A nanobody against a bacterial ABM domain protein

The starting design is a nanobody (VHH) modelled against the helices and an adjoining strand of a bacterial ABM domain-containing protein. All structures here are computed, and each effect reflects how a prediction model rates the interface, with nothing measured.

Target sequence: MILVTGSAIARQDSIDEVRRLSLEHVQRSRAEPGCISHAVHVDCENPLKFVFIEQWADRAALLAHFAVPASRGFARALQALVSEPTTLEVYDAARMTGL

Starting nanobody, numbered sequentially along the chain: QVQLQESGGGSVQAGGSLRLSCVASGSNFRIIFMDWYRQAPGKQRELVAGIVGATFTVYGDFVKGRFTISRDNAKNTVYLQMDSLKPEDTAVYYCAAYVISGRGLSEIYWGHGTQVTVSS

The two are predicted to dock like this:
């Protein structure tokens, strides 16, 4: 299972556009093969900060997601709307047993 | 910082071929995807081809099987093989890369562009 975390800090004048594009992106992604979950959240301590939490069945599903033209367009559009570089972290993850 | 350098552009007659190269350089980075875009005078920049990993490719509709994108991950290099070139393919071709740094920062970097001119 692949876990992805990401963040985008919108400029004050871009918050509505970042919200709109982010919702479109995550909602579209949920229909993609191998998407377990894809959700966007607003940070309670920073209302300009959008946090993405994603789970993908395997590496191939995630790579296919990056290949989707609309996903590439989202990444490009977001770069013009943020006040600092976005973040993206990718983990090969497994549910722990024996806790 | 990541830098992208295109090469292989030039002038060719209609029906000819060119191979573009784009080399990514820098330290402590990973490339998520690499793309070729083109821009003709007075037109918007448009996607020509993109590659994610080694196997996932996308092409603009106008390509119609004439171009092939490939990647050498060991050299951080992407190639665009352009065959059956037409005068309407005349443009500046740009390499772009979506990159994650070792600090988890993600950005899109652009090359300076390479001119492709196709004469009739």
């Amino acid at each position: 299972m692949i876990l992805v975390t990401g963040s985008a800090i919108a400029r004050q004048d871009s918050i509505d556009e970042v919200r709109r594009l982010s919702l479109e992106h995550v909602q579209r992604s949920r229909a993609e093969p191998g998407c377990i979950s894809h959700a966007v959240h607003v940070d309670c301590e920073n209302p300009l900060k959008f946090v993405f939490i994603e789970q993908w069945a395997d590496r191939a599903a995630l790579l296919a997601h990056f290949a989707v033209p609309a996903s590439r367009g989202f990444a490009r559009a977001l770069q013009a709307l943020v006040s600092e570089p976005t973040t993206l972290e990718v983990y090969d993850a497994a549910r722990m047993t024996g806790l | 910082q990541v830098q992208l350098q295109e090469s292989g552009g030039g002038s060719v007659q209609a029906g000819g071929s060119l191979r573009l190269s784009c080399v990514a350089s820098g330290s402590n980075f990973r490339i998520i995807f690499m793309d070729w875009y083109r821009q003709a005078p007075g037109k918007q920049r448009e996607l020509v081809a993109g590659i994610v990993g080694a196997t996932f490719t996308v092409y603009g509709d106008f390509v119609k099987g004439r171009f092939t994108i490939s990647r050498d991950n060991a050299k951080n290099t992407v190639y665009l093989q352009m065959d059956s070139l037409k005068p309407e393919d005349t443009a500046v071709y740009y390499c772009a890369a979506y990159v994650i740094s070792g600090r988890g920062l993600s950005e899109i970097y652009w090359g300076h562009g390479t001119q492709v001119t196709v004469s009739s």

In CDR1, I32 rests on target F66, while F33 and D35 meet target R72, the latter through a salt bridge. Framework Y37 hydrogen-bonds to target R76. CDR2 lays V52, F56 and V58 across the helical surface from target A60 to R72. In CDR3, G104 and S106 pair backbone to backbone with target L88 and T86, while Y98 and I100 cover target L88, L105 and E107 flank target P85, and I108 lies against target A75, R76 and Q79. Each step makes substitutions in the incumbent, the best nanobody so far.

1. S106T adds a methyl group to the CDR3 serine that hydrogen-bonds to target T86. The calculation disfavors it, and the starting design stays. Threonine keeps the hydrogen bonds and also touches target L88, while binder Y98 shifts from L88 to target A75. The branched side chain may crowd the strand pairing, though no broken bond shows it.

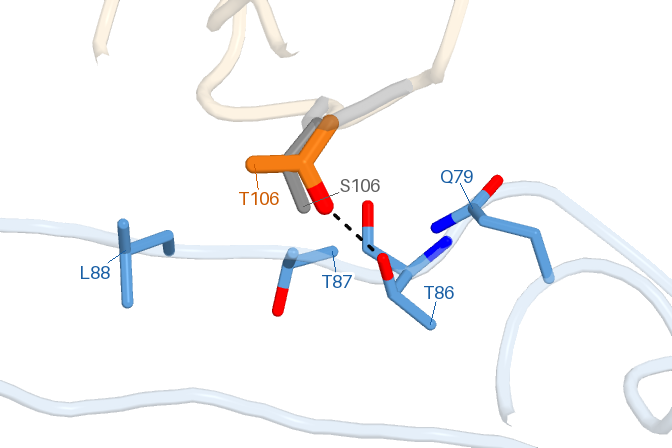
S106T near target Q79, T86, T87 and L88, with the old side chain gray, the new one orange and target residues blue. Throughout, dashed lines are the polar contacts of just the one model drawn; the text counts only contacts that most of the models share.

2. F33W enlarges the CDR1 ring lying against target R72. It outperforms the starting design in silico and becomes the incumbent. Tryptophan keeps that contact, binder Y98 moves from target L88 to A75, and binder F56 loses target A60. An aromatic face suits arginine, but both rings offer one, so the contacts leave the gain unexplained.

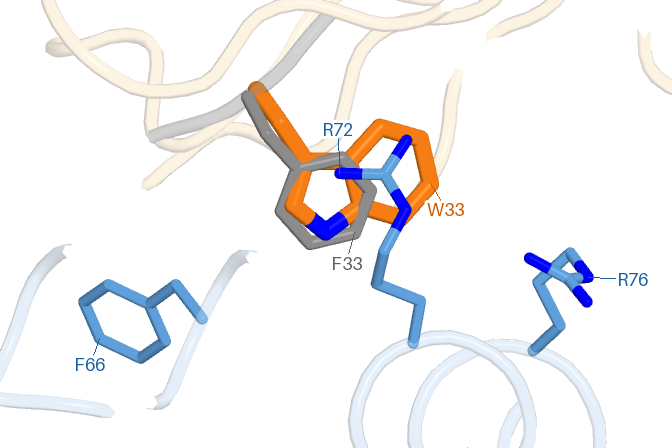
F33W with target F66, R72 and R76.

3. D35E lengthens the CDR1 acid paired with target R72, and G53E places an acid at a CDR2 position with no steady contact. The pair is favored by the calculation and carried forward. E35 bridges both target R72 and R76, while E53 forms a salt bridge with target R59 and leans on L63. Binder W33 gains target F66 and A75, and Y98 returns to target L88. Better pairing with the arginines is the likely reason, though the credit cannot be divided.

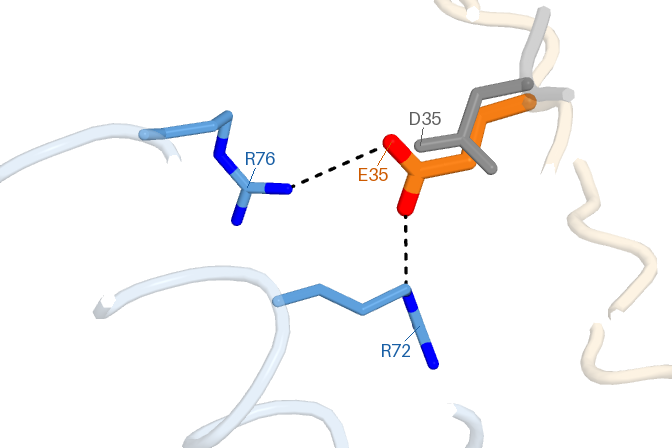
D35E with target R72 and R76.

4. V58S replaces a CDR2 valine that now only grazes target A67 and R72. The calculation is indifferent, so the incumbent stands. Serine hydrogen-bonds to R72, but binder I108 loses its contact with target A75 and its backbone bond to Q79, which may offset any gain.

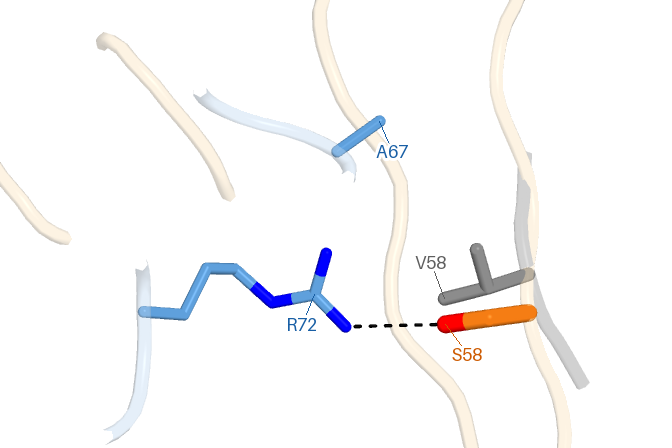
V58S with target A67 and R72.

5. Y98Q removes the CDR3 ring on target L88, and S106T again alters the serine bonded to target T86. This variant underperforms badly in silico and is dropped. Glutamine only brushes target A75, and binder W33 loses target F66 and A75. T106 touches L88 but lacks one of serine's bonds to the T86 backbone. Weaker hydrophobic packing probably compounds the cost of threonine.

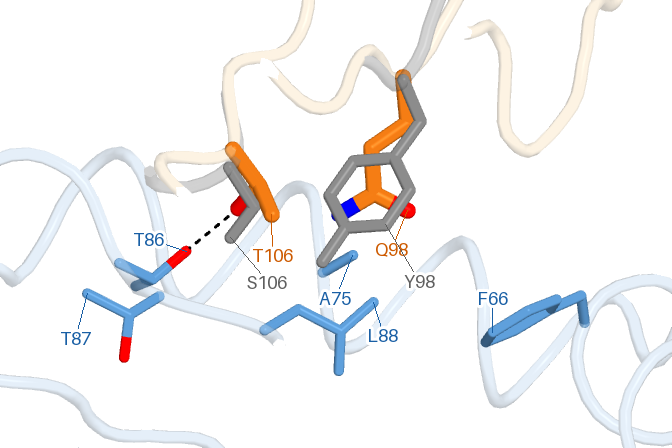
Y98Q and S106T with target F66, A75, T86, T87 and L88.

6. I100V shortens a CDR3 side chain on target L88, together with S106T opposite target T86. The calculation disfavors the combination, and the incumbent remains. Valine hardly reaches L88, which T106 now touches and binder Y98 leaves. Thinner cover of that leucine may matter, but S106T was already unfavorable alone, so valine's share is uncertain.

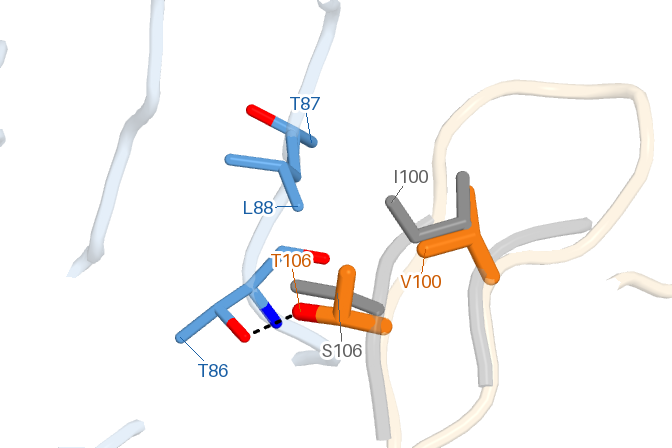
I100V and S106T with target T86, T87 and L88.

7. Y98Q by itself takes the tyrosine off target L88. It underperforms the incumbent in silico and is not kept. Glutamine again makes only glancing contact with target A75, and binder W33 again loses target F66 and A75, although binder I32 reaches L88. The tyrosine seems both to cover hydrophobic surface and to support W33. The loss is smaller than in step 5, suggesting that S106T contributed there.

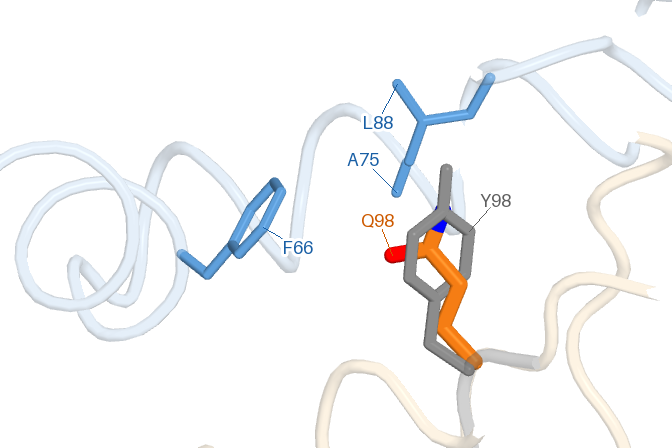
Y98Q with target F66, A75 and L88.

8. E53I replaces the CDR2 acid that bridges target R59 and touches L63. With it, I108S changes the CDR3 residue that lies on target A75 and R76 and bonds to Q79 through its backbone. The pair is strongly disfavored by the calculation and discarded. I53 keeps L63 without the salt bridge, and S108 adds a hydrogen bond to Q79 but gives up the packing. Either loss could be responsible.

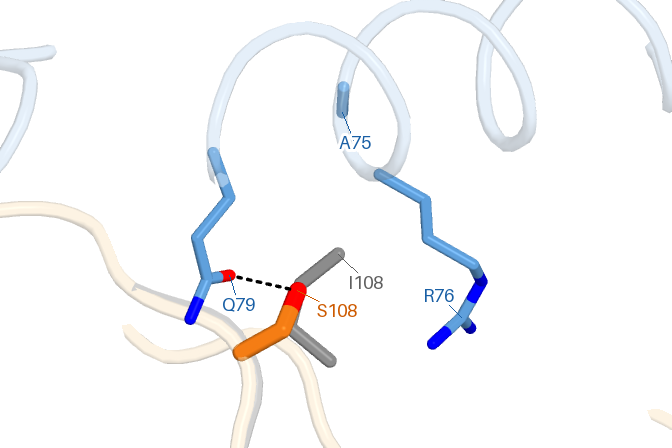
I108S with target A75, R76 and Q79.

9. R30S changes a CDR1 arginine that skims target V90, and V58S revisits the valine beside target A67 and R72. In silico the variant is level with the incumbent, which is retained. S30 has no steady contact, and S58 again hydrogen-bonds to R72. Since V58S alone was also neutral, binder R30 appears to contribute little.

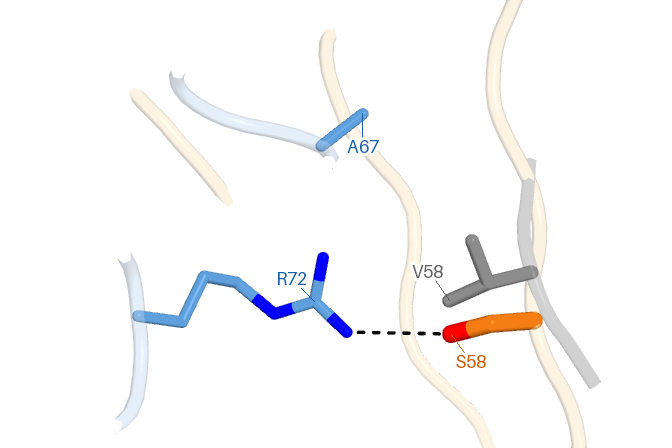
V58S with target A67 and R72.

10. Y98G removes the side chain on target L88, while L105K puts a charge in place of the CDR3 leucine on target P85. The calculation disfavors this heavily, leaving the incumbent in place. Lysine still contacts P85, but glycine makes no steady contact and binder W33 loses target F66 and A75. The resemblance to Y98Q points to the missing ring, though lysine may add to the cost.

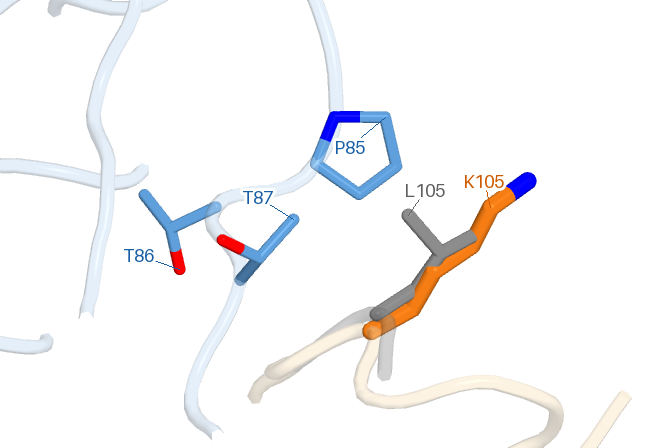
L105K with target P85, T86 and T87.

11. L105I reshapes the side chain on target P85, and I108F puts a ring where isoleucine meets target A75, R76 and Q79. The variant performs about as well as the incumbent in silico and is not adopted. I105 retains P85, and F108 lies against all the same helix residues, without the backbone bond to Q79. Both positions seem to accept another hydrophobic shape.

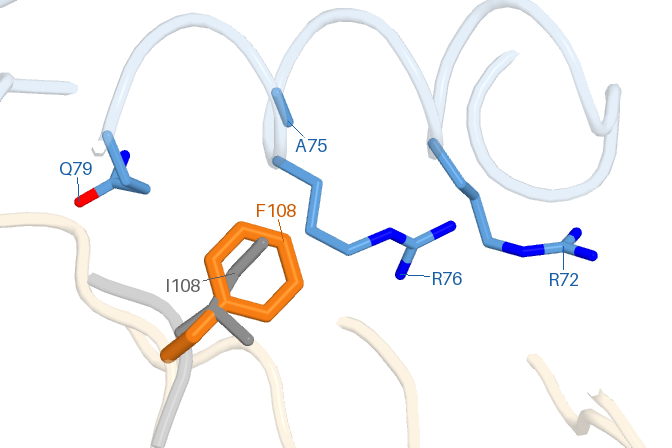
I108F with target R72, A75, R76 and Q79.

12. V58R introduces a positive charge at the valine near target A67 and R72, and S106W puts a large ring at the serine bonded to target T86. The result falls far below the incumbent in silico and is set aside. The model cannot place this nanobody reliably, so its contacts are unknown. Repulsion from R72 and crowding at the strand are both plausible.

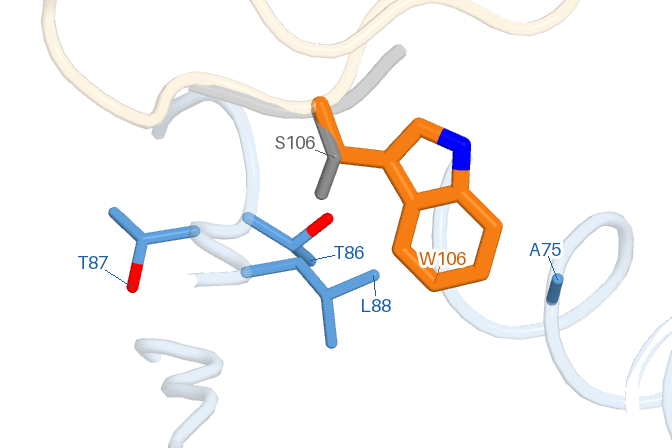
S106W with target A75, T86, T87 and L88.

13. E53S removes the acid that meets target R59 and L63, and G104R adds a long, charged side chain to the CDR3 glycine paired with target L88. The calculation strongly disfavors the variant, which is not kept. Its pose is too uncertain to interpret. Serine cannot form the salt bridge, which may matter as in step 8, but the arginine's effect cannot be separated.

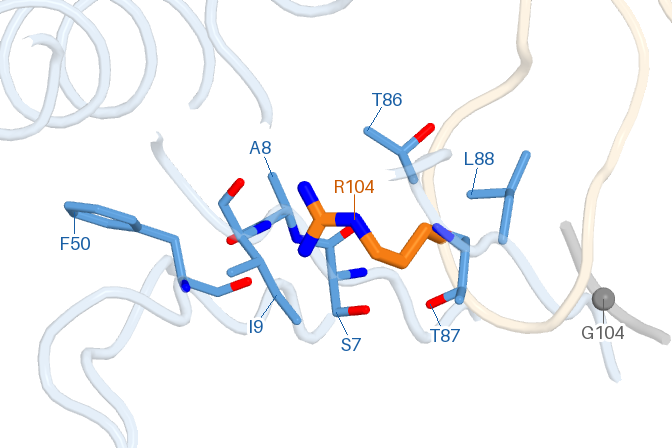
G104R laid onto the earlier design's pose, near target S7, A8, I9, F50, T86, T87 and L88.

14. F56L shrinks the CDR2 ring covering target L63, A64 and A67, and I108R replaces the isoleucine against target A75 and R76. This underperforms by a wide margin in silico, so the incumbent holds. No dependable binding mode emerges. An arginine beside target R76 could be repelled, and leucine may cover the helix less well.

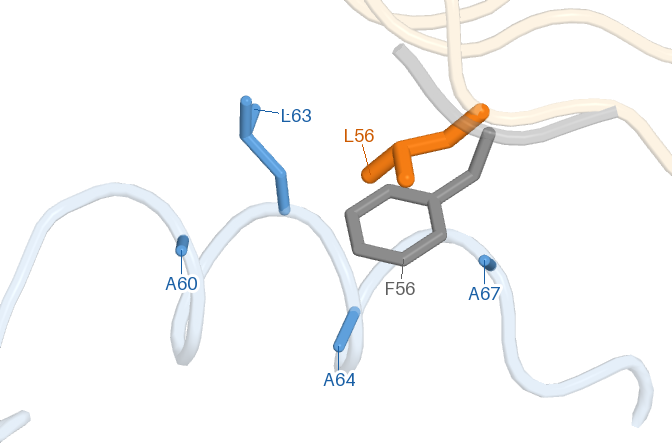
F56L laid onto the earlier design's pose, with target A60, L63, A64 and A67.

15. T55S trims a CDR2 threonine that brushes target L63, and F56P replaces the ring on target L63, A64 and A67. The pair is disfavored by the calculation and left behind. Neither new residue holds a steady contact. Binder T57 picks up A67, but W33 loses target F66 and A75. Uncovering the hydrophobic patch is the likely cost, and proline may also distort the loop.

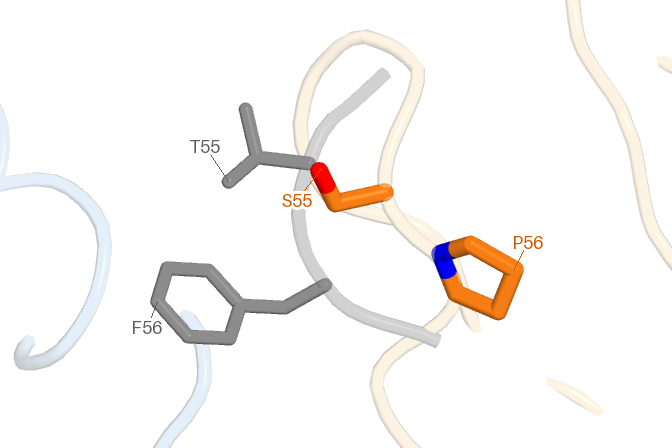
T55S and F56P, with the old binder laid onto the new pose and no target residue close enough to draw.

16. M34E changes a CDR1 methionine with no steady target contact, and V58D puts an acid at the valine bordering target A67 and R72. Together they outperform the incumbent in silico, and both are carried forward. D58 forms a salt bridge with R72, while E34 stays off the target. Charge pairing is the likelier explanation, given that serine's neutral hydrogen bond brought no gain, but neither substitution is tested alone.

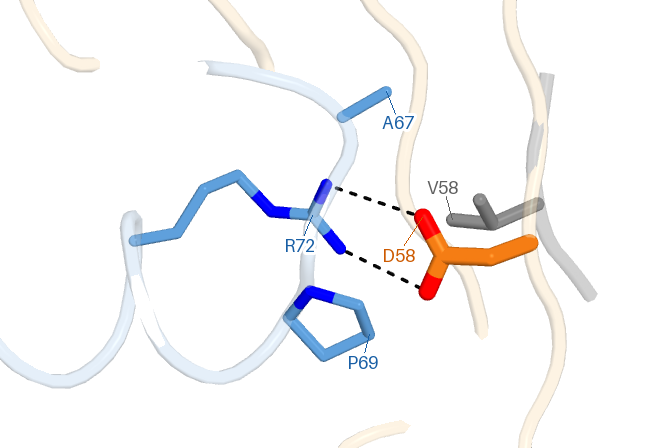
V58D with target A67, P69 and R72.

17. G104M gives a side chain to the glycine whose backbone bonds to target L88. The calculation finds little difference, and the incumbent stays. Methionine preserves the bond and contacts target T87 and E89. Binder R103 gains a salt bridge to E89, while L105 loses target P85. There appears to be room for a side chain here, so bulk alone probably does not explain step 13.

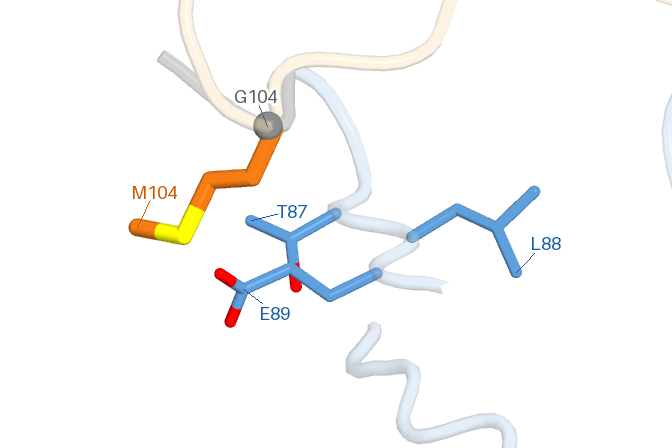
G104M with target T87, L88 and E89.

18. W33F restores the original ring where tryptophan touches target F66, R72 and A75. It ties with the incumbent in silico, and tryptophan is retained. Phenylalanine makes the same contacts, so the advantage seen in step 2 apparently depends on the surrounding residues.

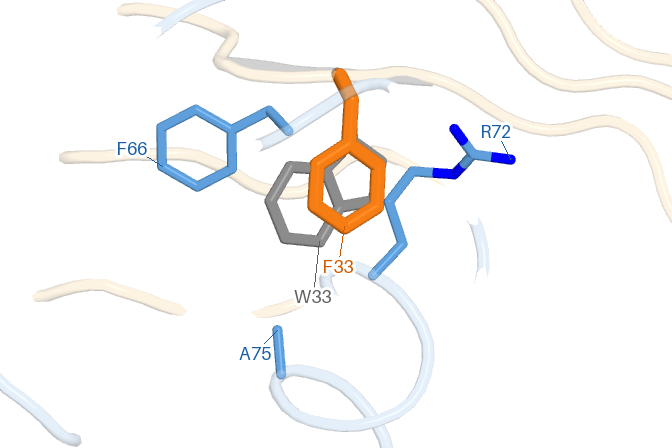
W33F with target F66, R72 and A75.

The best design overall comes from step 16 and carries F33W, M34E, D35E, G53E and V58D. The calculation favors it greatly over the start and predicts its interface with confidence.

Final nanobody: QVQLQESGGGSVQAGGSLRLSCVASGSNFRIIWEEWYRQAPGKQRELVAGIVEATFTDYGDFVKGRFTISRDNAKNTVYLQMDSLKPEDTAVYYCAAYVISGRGLSEIYWGHGTQVTVSS

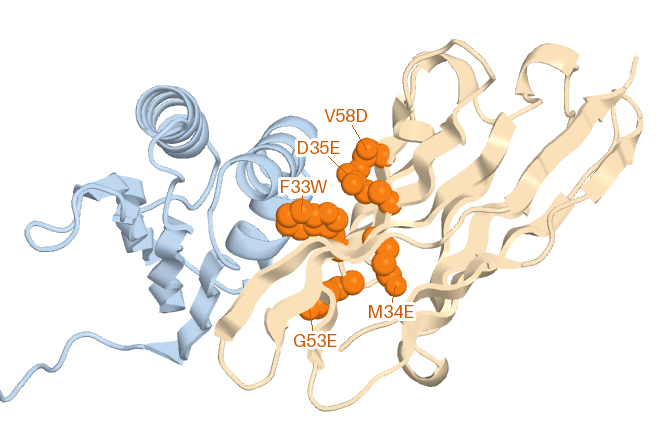
The final complex, with the target pale blue, the binder pale orange and side chains that differ from the start as orange spheres.

The predictions favor a binder that meets the target's arginines with acids: E35 for target R72 and R76, E53 for R59, and D58 for R72. Between these charges they favor hydrophobic cover, with tryptophan or phenylalanine at binder position 33, Y98 over target A75 and L88, and F56 on target L63, A64 and A67. Binder positions 105 and 108 accept alternative hydrophobic side chains. Along the target strand, the favored designs keep the backbone pairing of binder 104 and 106, with serine at 106.

The changes to avoid on single-substitution evidence are threonine at binder 106 and glutamine at 98. Less certainly, because they come only in pairs, the predictions also argue against removing the acid at 53, losing the ring at 56, and placing arginine at 58 or 108, beside the target's own positive charges.